Side-chain replacements in a minibinder against an FAD-binding domain

The target is an FAD-binding FR-type domain-containing protein from the Microgenomates group: MQLTVKDTKTESKDCFSLILEKPENFSFYPGQFLDIGSPREAGRIFSISSSPTERFIMLTIKLTSSSFNKKLQGLKKGDLVSSSHPAGTVVIDDSSPIVFLSGGIGIAPHRSMIKYAVDQKFSLPITLIYSNSDDDFIFKKELDEWVKQYPKLKIHYINTSKDGRLTEEKLQQLYPKPYTQHTGPSGQDPIFYLAGPPKMVDDFENILLSMGIDETSIRTDRFDGL

The starting binder is a helical miniprotein of 89 residues: MTFAEGGEEFIEELRKTESNKRLVRLLRKLIEAFGGEVSTPDEFRERLNSRTIALLREFAKFAGNEEFHELQKKMPAFAEVLFEVARSR

Computed backbone of the complex, before any changes:
């Protein structure tokens, strides 16, 4: 399909958002991606960072020196972008408490999921542990405002340059029991959504497994293969 | 292309990364359960049962966006039915 550029927005020194007009009957689930440009096996996929409840489509893109990335950086209002339909199976689930472990740009799909949960008035606890290499946490202003709208939303910002990498001990402090205990298939076990660079996601997953979290409660999204 | 043929090509890609061992094992179980000759969405749908649905749902939990994107390219019929089953919880 073709999507019309509505706006572009600088998010940080390392990231920008591409804001696209939402077509009639455009539907997706939070956590899904679009394949942008002239798609090939190499793929140029971007997680949708806007919620289905928002009147626009947003893609949040890490700046690179590639010619494709620079072409996206040069897009203006009214330009057309070729896109796939929304795809992906790692999507938000409203049946259980949710824990997001976001690494850097991995916040993009989690922003979509959190905004959706806020707007749809989910009733269960949501914890975001947002890890970044510096204090430039994109979406922080919005995320902090959404905490005011959703009383059970808790956010922890981790600057790894200052605080070190997330450890099992730190996670226990930020997400204490009972949320780290399984109650079985009763629907009270938390679902853990991990997204970011592959090594960071592997580290997060290893921490959760060492804590005894069942691997079937963990969803991963590794931004690799580019 | 048959499920067996596309599946083995996809497994070759998955084996490049250690963390994909579970997806490889699950995909082989899926090829065995559906039959390697299956090639169309309707053929996959005809063979949906409690076992194949459970295997699809387990696979969908571990298939991130990059893996699903490769599935759409290599095995579009399988990817279509996988997505349908993952949504029907």
């Amino acid at each position: 399909m073709q999507l019309t550029v509505k706006d572009t927005k600088t998010e940080s020194k390392d990231c920008f958002s591409l804001i696209l007009e939402k077509p009639e009957n455009f539907s997706f689930y939070p956590g899904q991606f679009l394949d942008i440009g002239s798609p090939r096996e190499a793929g140029r996929i971007f997680s949708i960072s806007s919620s289905p409840t928002e009147r626009f489509i947003m893609l949040t893109i890490k700046l690179t020196s590639s010619s494709f990335n620079k072409k996206l950086q040069g897009l203006k209002k009214g330009d057309l972008v070729s896109s796939s339909h929304p795809a992906g199976t790692v999507v938000i689930d409203d049946s259980s408490p949710i824990v997001f472990l976001s690494g850097g740009i991995g916040i993009a799909p989690h922003r979509s999921m959190i905004k959706y949960a806020v707007d749809q008035k989910f009733s269960l606890p949501i914890t975001l542990i947002y890890s970044n290499s510096d204090d430039d946490f994109i979406f922080k202003k919005e995320l902090d405002e959404w905490v005011k709208q959703y009383p059970k939303l808790k956010i922890h910002y981790i600057n790894t340059s200052k605080d070190g990498r997330l450890t099992e001990e730190k996670l226990q402090q930020l997400y204490p029991k009972p949320y780290t205990q399984h109650t079985g298939p009763s629907g009270q076990d938390p679902i853990f959504y991990l997204a970011g660079p592959p090594k960071m996601v592997d580290d997060f997953e290893n921490i959760l497994l060492s804590m005894g979290i069942d691997e079937t409660s963990i969803r991963t999204d590794r931004f690799d293969g580019l | 292309m048959t499920f067996a043929e596309g599946g083995e090509e996809f497994i070759e890609e998955l084996r490049k990364t250690e963390s994909n061992k579970r997806l490889v094992r699950l995909l082989r179980k899926l090829i065995e359960a559906f039959g390697g000759e299956v090639s169309t969405p309707d053929e996959f749908r005809e063979r949906l049962n409690s076992r194949t649905i459970a295997l699809l749902r387990e696979f969908a939990k571990f298939a991130g966006n990059e893996e699903f994107h490769e599935l759409q390219k290599k095995m579009p019929a399988f990817a279509e039915v996988l997505f349908e089953v993952a949504r029907s919880r």

The site on the target combines strand residues, including F33, D35, I45, R219 and D221, with loop residues such as Y29 and the stretch from P86 to V91. The binder meets it mainly with helices 4, 5 and 6. Binder F68 and H69 lie against target F33, binder A60 and A86 rest on target T89, and from helix 2, binder R22 forms a salt bridge with target E215.

Every structure and effect reported here rests on computer prediction, not measurement. Each trial makes one replacement in the parent, the best binder so far.

Q: Is it true, as my colleague thinks, that the A60Y variant is predicted to bind more poorly than the parent?

A: Yes, far more poorly. In helix 4, A60 sits against target T89 and hydrogen bonds to it through the backbone. The tyrosine variant cannot be placed reliably on the target, which suggests there is no room for a ring.

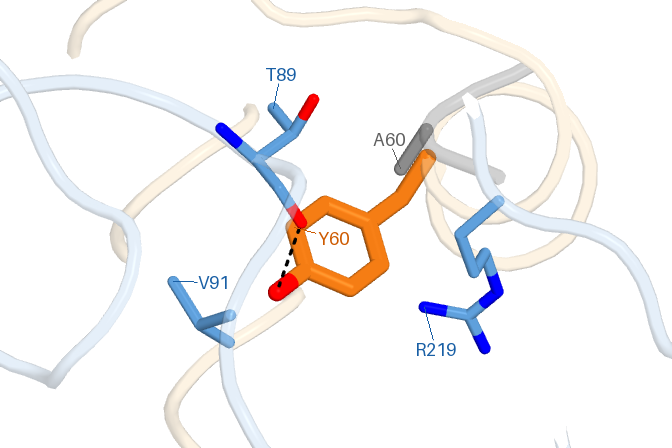
A60Y near target T89, V91 and R219, with the old side chain gray, the new one orange and target residues blue. Throughout, dashed lines are the polar contacts of just the one model drawn; the text goes by what most predictions agree on, which may be fewer bonds.

Q: True or false: N65Y would boost the binder's predicted affinity.

A: False; predicted affinity falls steeply. In helix 5, N65 touches target F33 and hydrogen bonds to target D221 and the backbone of G31. No dependable complex emerges with tyrosine, whose rigid ring may fit this spot poorly.

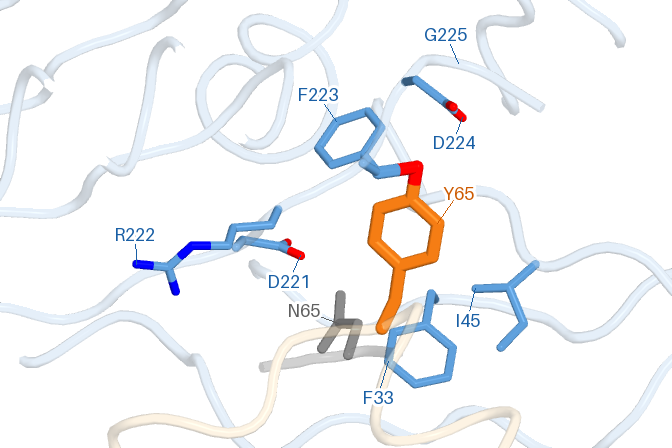
N65Y among target F33, I45, D221 and F223.

Q: Could you say whether K61A is a favourable change for binding?

A: No, it is predicted to be unfavourable. K61, in helix 4, lies against target R219 although both are positive. Alanine keeps the contact without the like charge, which might sound helpful. Elsewhere, binder S19 and R25 gain polar contacts, while binder A63 loses its hydrogen bond to target T89 and binder F83 leaves target G88. These mixed changes offer no clear explanation.

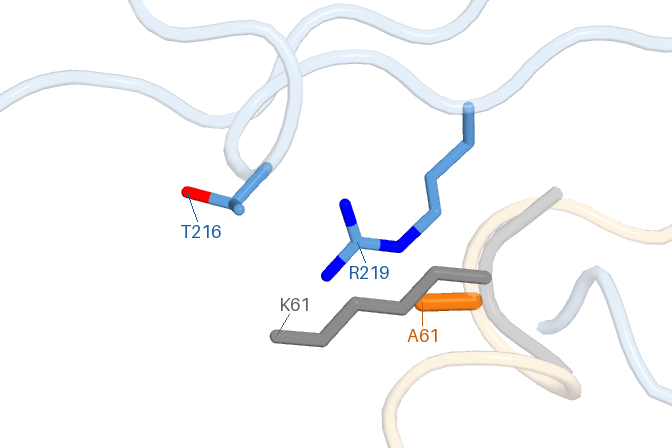
K61A beside target T216 and R219.

Q: Is predicted binding lower or higher after G64A?

A: Much lower. G64, in the loop between helices 4 and 5, only grazes target V90, T220 and D221, and the alanine variant has no trustworthy placement. The turn may need backbone angles that favour glycine, or may lack space for even a methyl group.

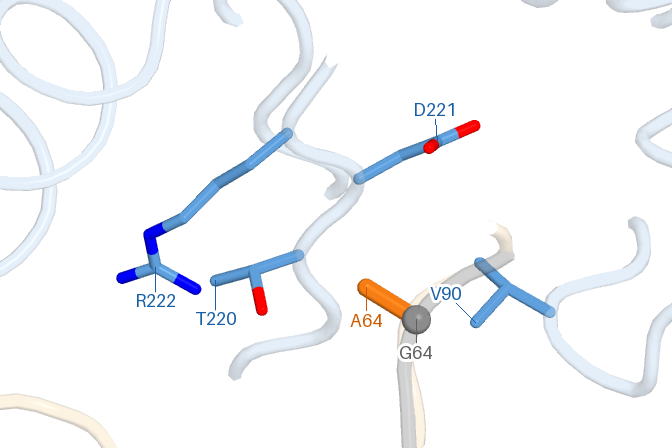
G64A near target V90, T220, D221 and R222.

Q: Should we consider the Q72I variant a downgrade from the parent?

A: Yes, a large predicted downgrade. Q72, in helix 5, makes only glancing contact with target F33 and A87, yet with isoleucine the binding arrangement becomes uncertain. A beta-branched side chain might disturb the helix, but such light contacts do not explain the loss.

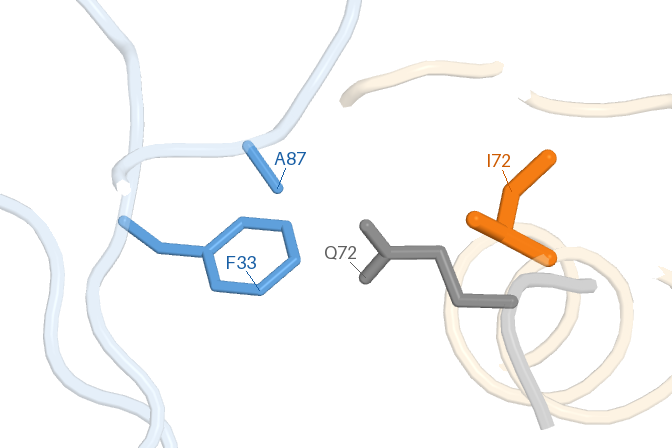
Q72I laid onto the parent's pose, beside target F33 and A87.

Q: My colleague expects the N65R variant to bind more poorly than the parent. Do you agree?

A: No, it is predicted to bind more strongly. Arginine keeps the contacts with target F33 and D221, including the backbone hydrogen bond to D221. It gives up asparagine's other hydrogen bonds, but reaches target I45 and F223 and hydrogen bonds to target S47. That reach plausibly outweighs contacts lost at binder F62, A63 and F83. N65R is carried forward.

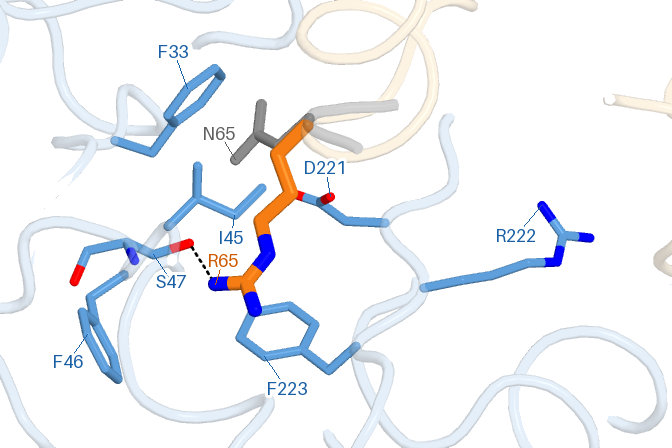
N65R among target F33, I45, S47, D221 and F223.

Q: True or false: R87L would raise the modelled affinity.

A: True, modelled affinity goes up. In helix 6, R87 leans on target Y29. Leucine keeps that contact, adds a backbone hydrogen bond to Y29 and also meets target V91. A nonpolar side chain probably suits these aromatic and aliphatic neighbours better than a charged one. R87L joins the parent.

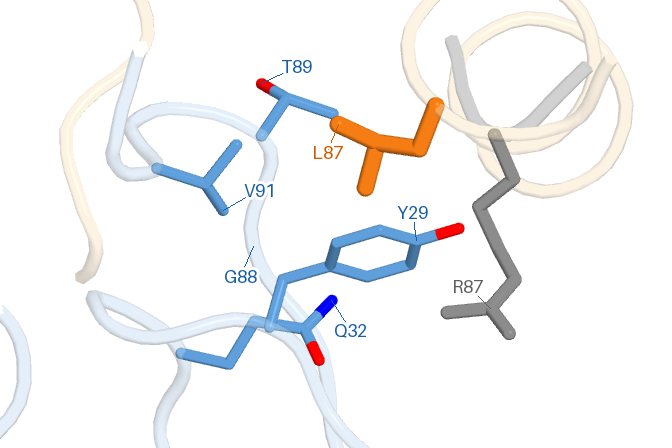
R87L near target Y29, Q32, T89 and V91.

Q: May I ask whether K61R is a favourable change?

A: It is predicted to be neutral. Arginine lies against target R219 just as lysine does, with the same positive charge, so little changes chemically. The parent keeps K61.

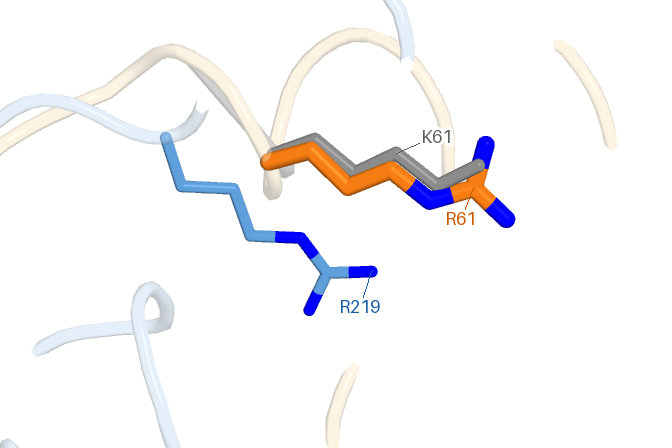
K61R beside target R219.

Q: After R65M, is computed binding lower or higher?

A: Neither; essentially the same. Methionine still touches target F33, I45 and F223 and keeps the backbone hydrogen bond to target D221, though it loses the packing against D221 and the bond to S47. This suggests that a long, flexible chain matters more here than charge. R65 stays.

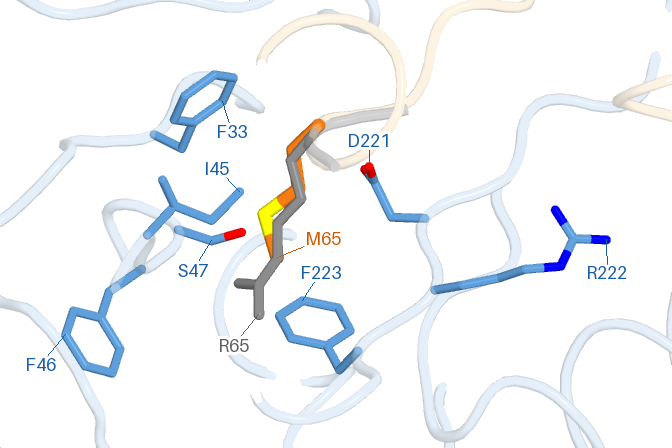
R65M among target F33, I45, S47, D221 and F223.

Q: We would like to know whether A60Y is a downgrade in a parent that now carries R65 and L87.

A: Yes, again a severe one in the prediction. Alanine's close fit and backbone hydrogen bond to target T89 give way to a complex with no reliable arrangement. The replacements elsewhere apparently make no room for tyrosine.

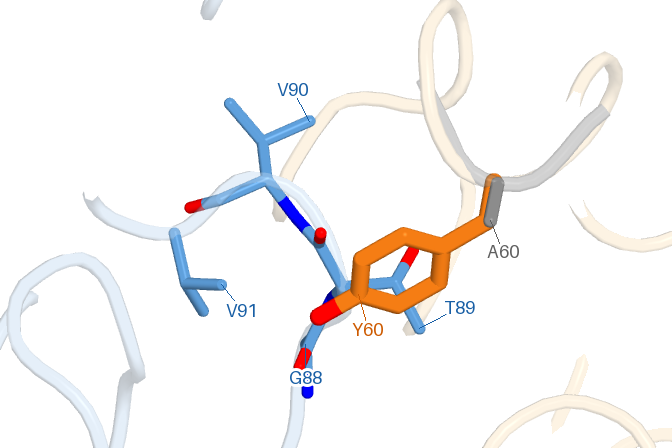
A60Y laid onto the parent's pose, beside target G88, T89, V90 and V91.

Q: Is my colleague right that the K61Q variant should bind more poorly than the parent?

A: Yes, the prediction agrees with your colleague. Glutamine preserves the contact with target R219 and removes the like charge. Since it is much longer than alanine and also loses ground, the missing positive charge is a likelier cause than size.

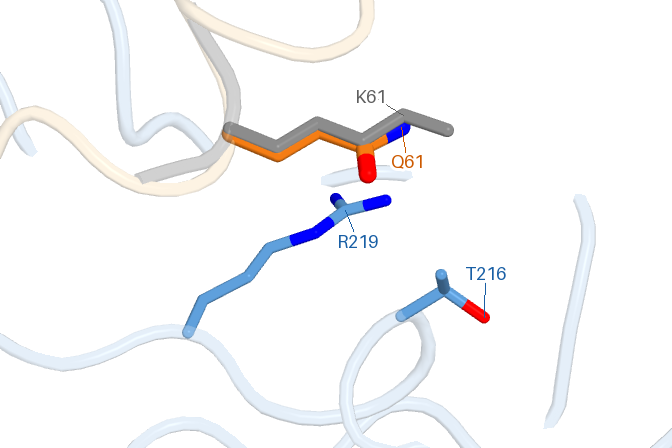
K61Q beside target T216 and R219.

Q: True or false: K61E would boost affinity for the target.

A: False; predicted affinity drops sharply. Glutamate turns the like-charge pairing with target R219 into a salt bridge, but binder H69 loses target F33, and binder R15, T17 and E18 pick up contacts elsewhere. The charge reversal may shift how the whole binder sits. One attractive pair is no guarantee of a better interface.

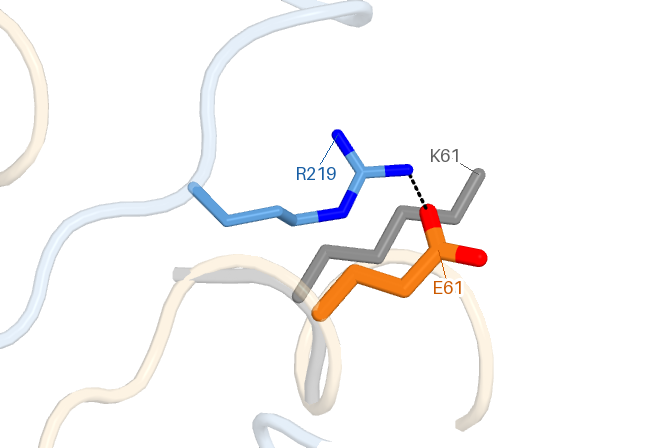
K61E beside target R219.

Q: Could you tell me whether E67I is favourable for binding?

A: Yes, it is predicted to be highly favourable. E67, in helix 5, has no lasting contact with the target, whereas isoleucine settles against L226, the last residue of the target chain. Binder T17 and N20 now hydrogen bond to the backbone of L226, and binder E66 to that of target D224, although binder L87 loses its hydrogen bond to target Y29. The nonpolar contact seems to hold the target's tail where polar groups can reach it. E67I is carried forward.

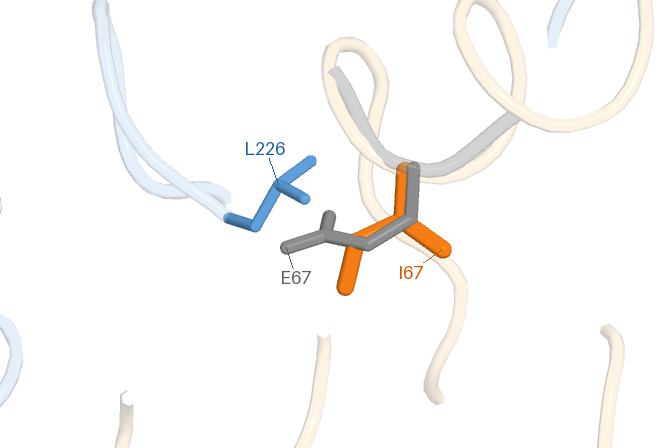
E67I beside target L226.

Q: Is modelled binding lower or higher after N20D?

A: Lower. N20, in helix 2, hydrogen bonds to the backbone of target L226, while aspartate makes no stable contact. The bonds from binder T17 and E66 to the tail also vanish, despite new contacts elsewhere for binder R15 and T17. Aspartate lacks the amide's hydrogen bond donor, which is probably what the tail needs.

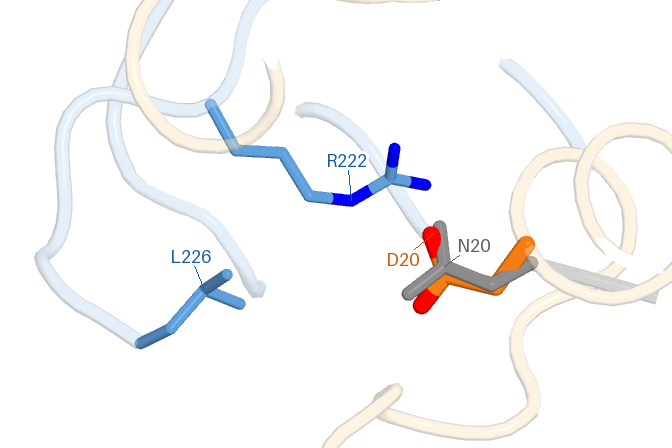
N20D near target R222 and L226.

Q: Should the N20I variant count as a downgrade from the parent?

A: Yes, a predicted downgrade. Isoleucine merely brushes target R222 and L226, and the hydrogen bonds from binder positions 17 and 20 to L226 are lost. Binder L14 gains contact with L226, apparently too little to compensate. As with aspartate, the missing donor is a likely cause, and N20 stays.

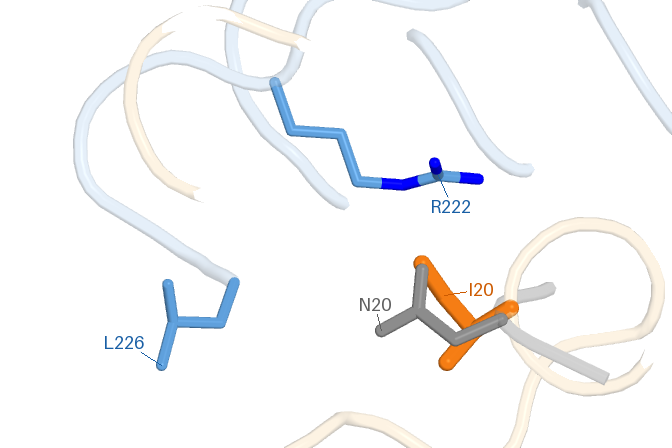
N20I near target R222 and L226.

Q: My colleague suspects that the E12A variant binds more poorly than the parent. What is your opinion?

A: No, predicted binding is comparable. Neither glutamate nor alanine at this helix 1 position holds a contact with the target. Binder E70 newly touches target L226, and binder F83 target P86, without evident benefit. The parent is unchanged.

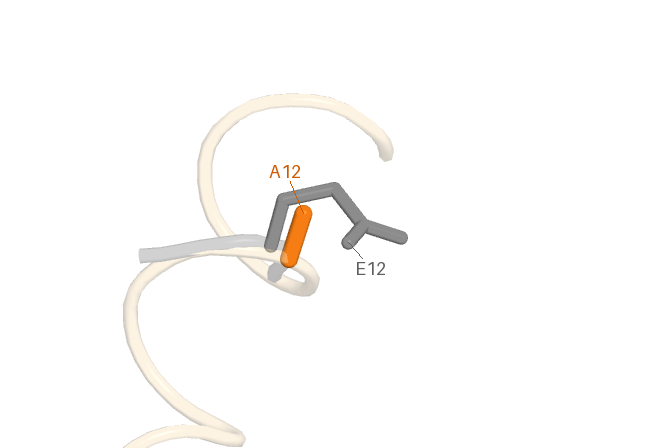
E12A, with no target residue close enough to be drawn.

Q: True or false: A63Q would increase the computed affinity.

A: False; computed affinity goes down a long way. A63, in the loop before helix 5, lightly touches target T89 and V90. Glutamine makes a hydrogen bond to T89, so the contacts alone do not explain the loss. Perhaps this turn tolerates little extra bulk.

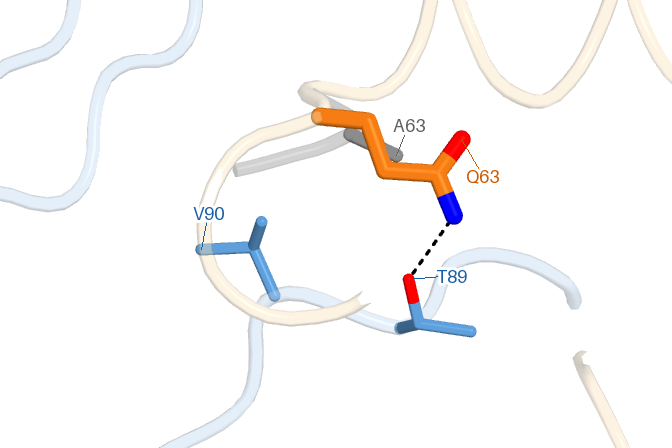
A63Q beside target T89 and V90.

Q: Would you say that E66D is a favourable change?

A: It is predicted to be neither favourable nor harmful. E66, in helix 5, lies along target I45, F223, D224 and G225. The shorter aspartate gives up that packing but keeps the hydrogen bond to the backbone of D224 and adds one to that of G225, while binder E70 meets target L226. Both acids sit near the negative charge of D224. Gains and losses appear to cancel, and E66 stays.

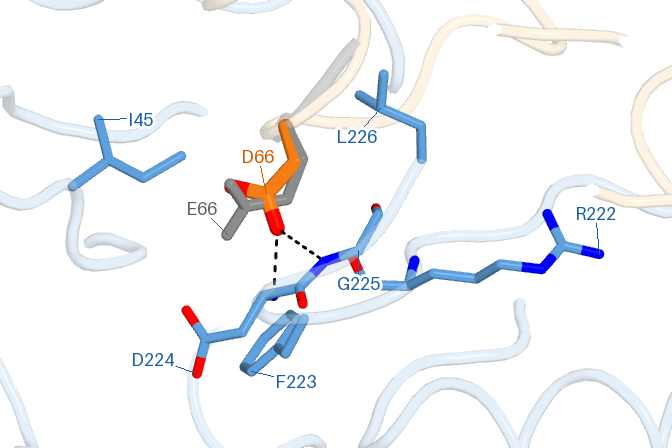
E66D near target I45, F223, D224, G225 and L226.

The best design of the series carries N65R, E67I and R87L, and is predicted to bind far better than the starting binder: MTFAEGGEEFIEELRKTESNKRLVRLLRKLIEAFGGEVSTPDEFRERLNSRTIALLREFAKFAGREIFHELQKKMPAFAEVLFEVALSR

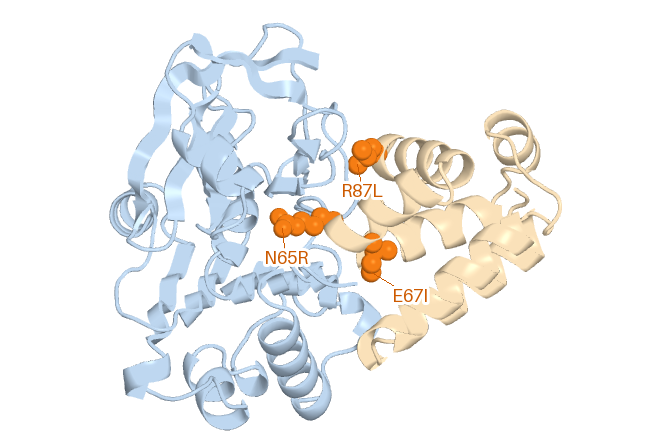
The whole final complex, with the target pale blue, the binder pale orange and the side chains that differ from the start as orange spheres.

What, then, does this target want from a binder? The predictions favour an interface built around helix 5. Position 65 does best with a long, flexible side chain, arginine or methionine, that reaches target F33, I45 and F223. Isoleucine at 67, against target L226, gives the largest predicted gain, and asparagine at 20 supports it with a hydrogen bond to the same residue's backbone. At 87, leucine suits target Y29 and V91. Binder F68 and H69 cover target F33, and binder R22 pairs with target E205 and E215, although no trial tests these three positions.

The predictions also favour keeping binder A60, A63 and G64 small where they approach the target loop around T89, retaining glutamine at 72, and leaving lysine or arginine at 61 despite the nearby target R219. They argue against tyrosine at 60 or 65, extra bulk in the turn, isoleucine at 72, loss of the amide at 20, and a neutral or, above all, acidic residue at 61.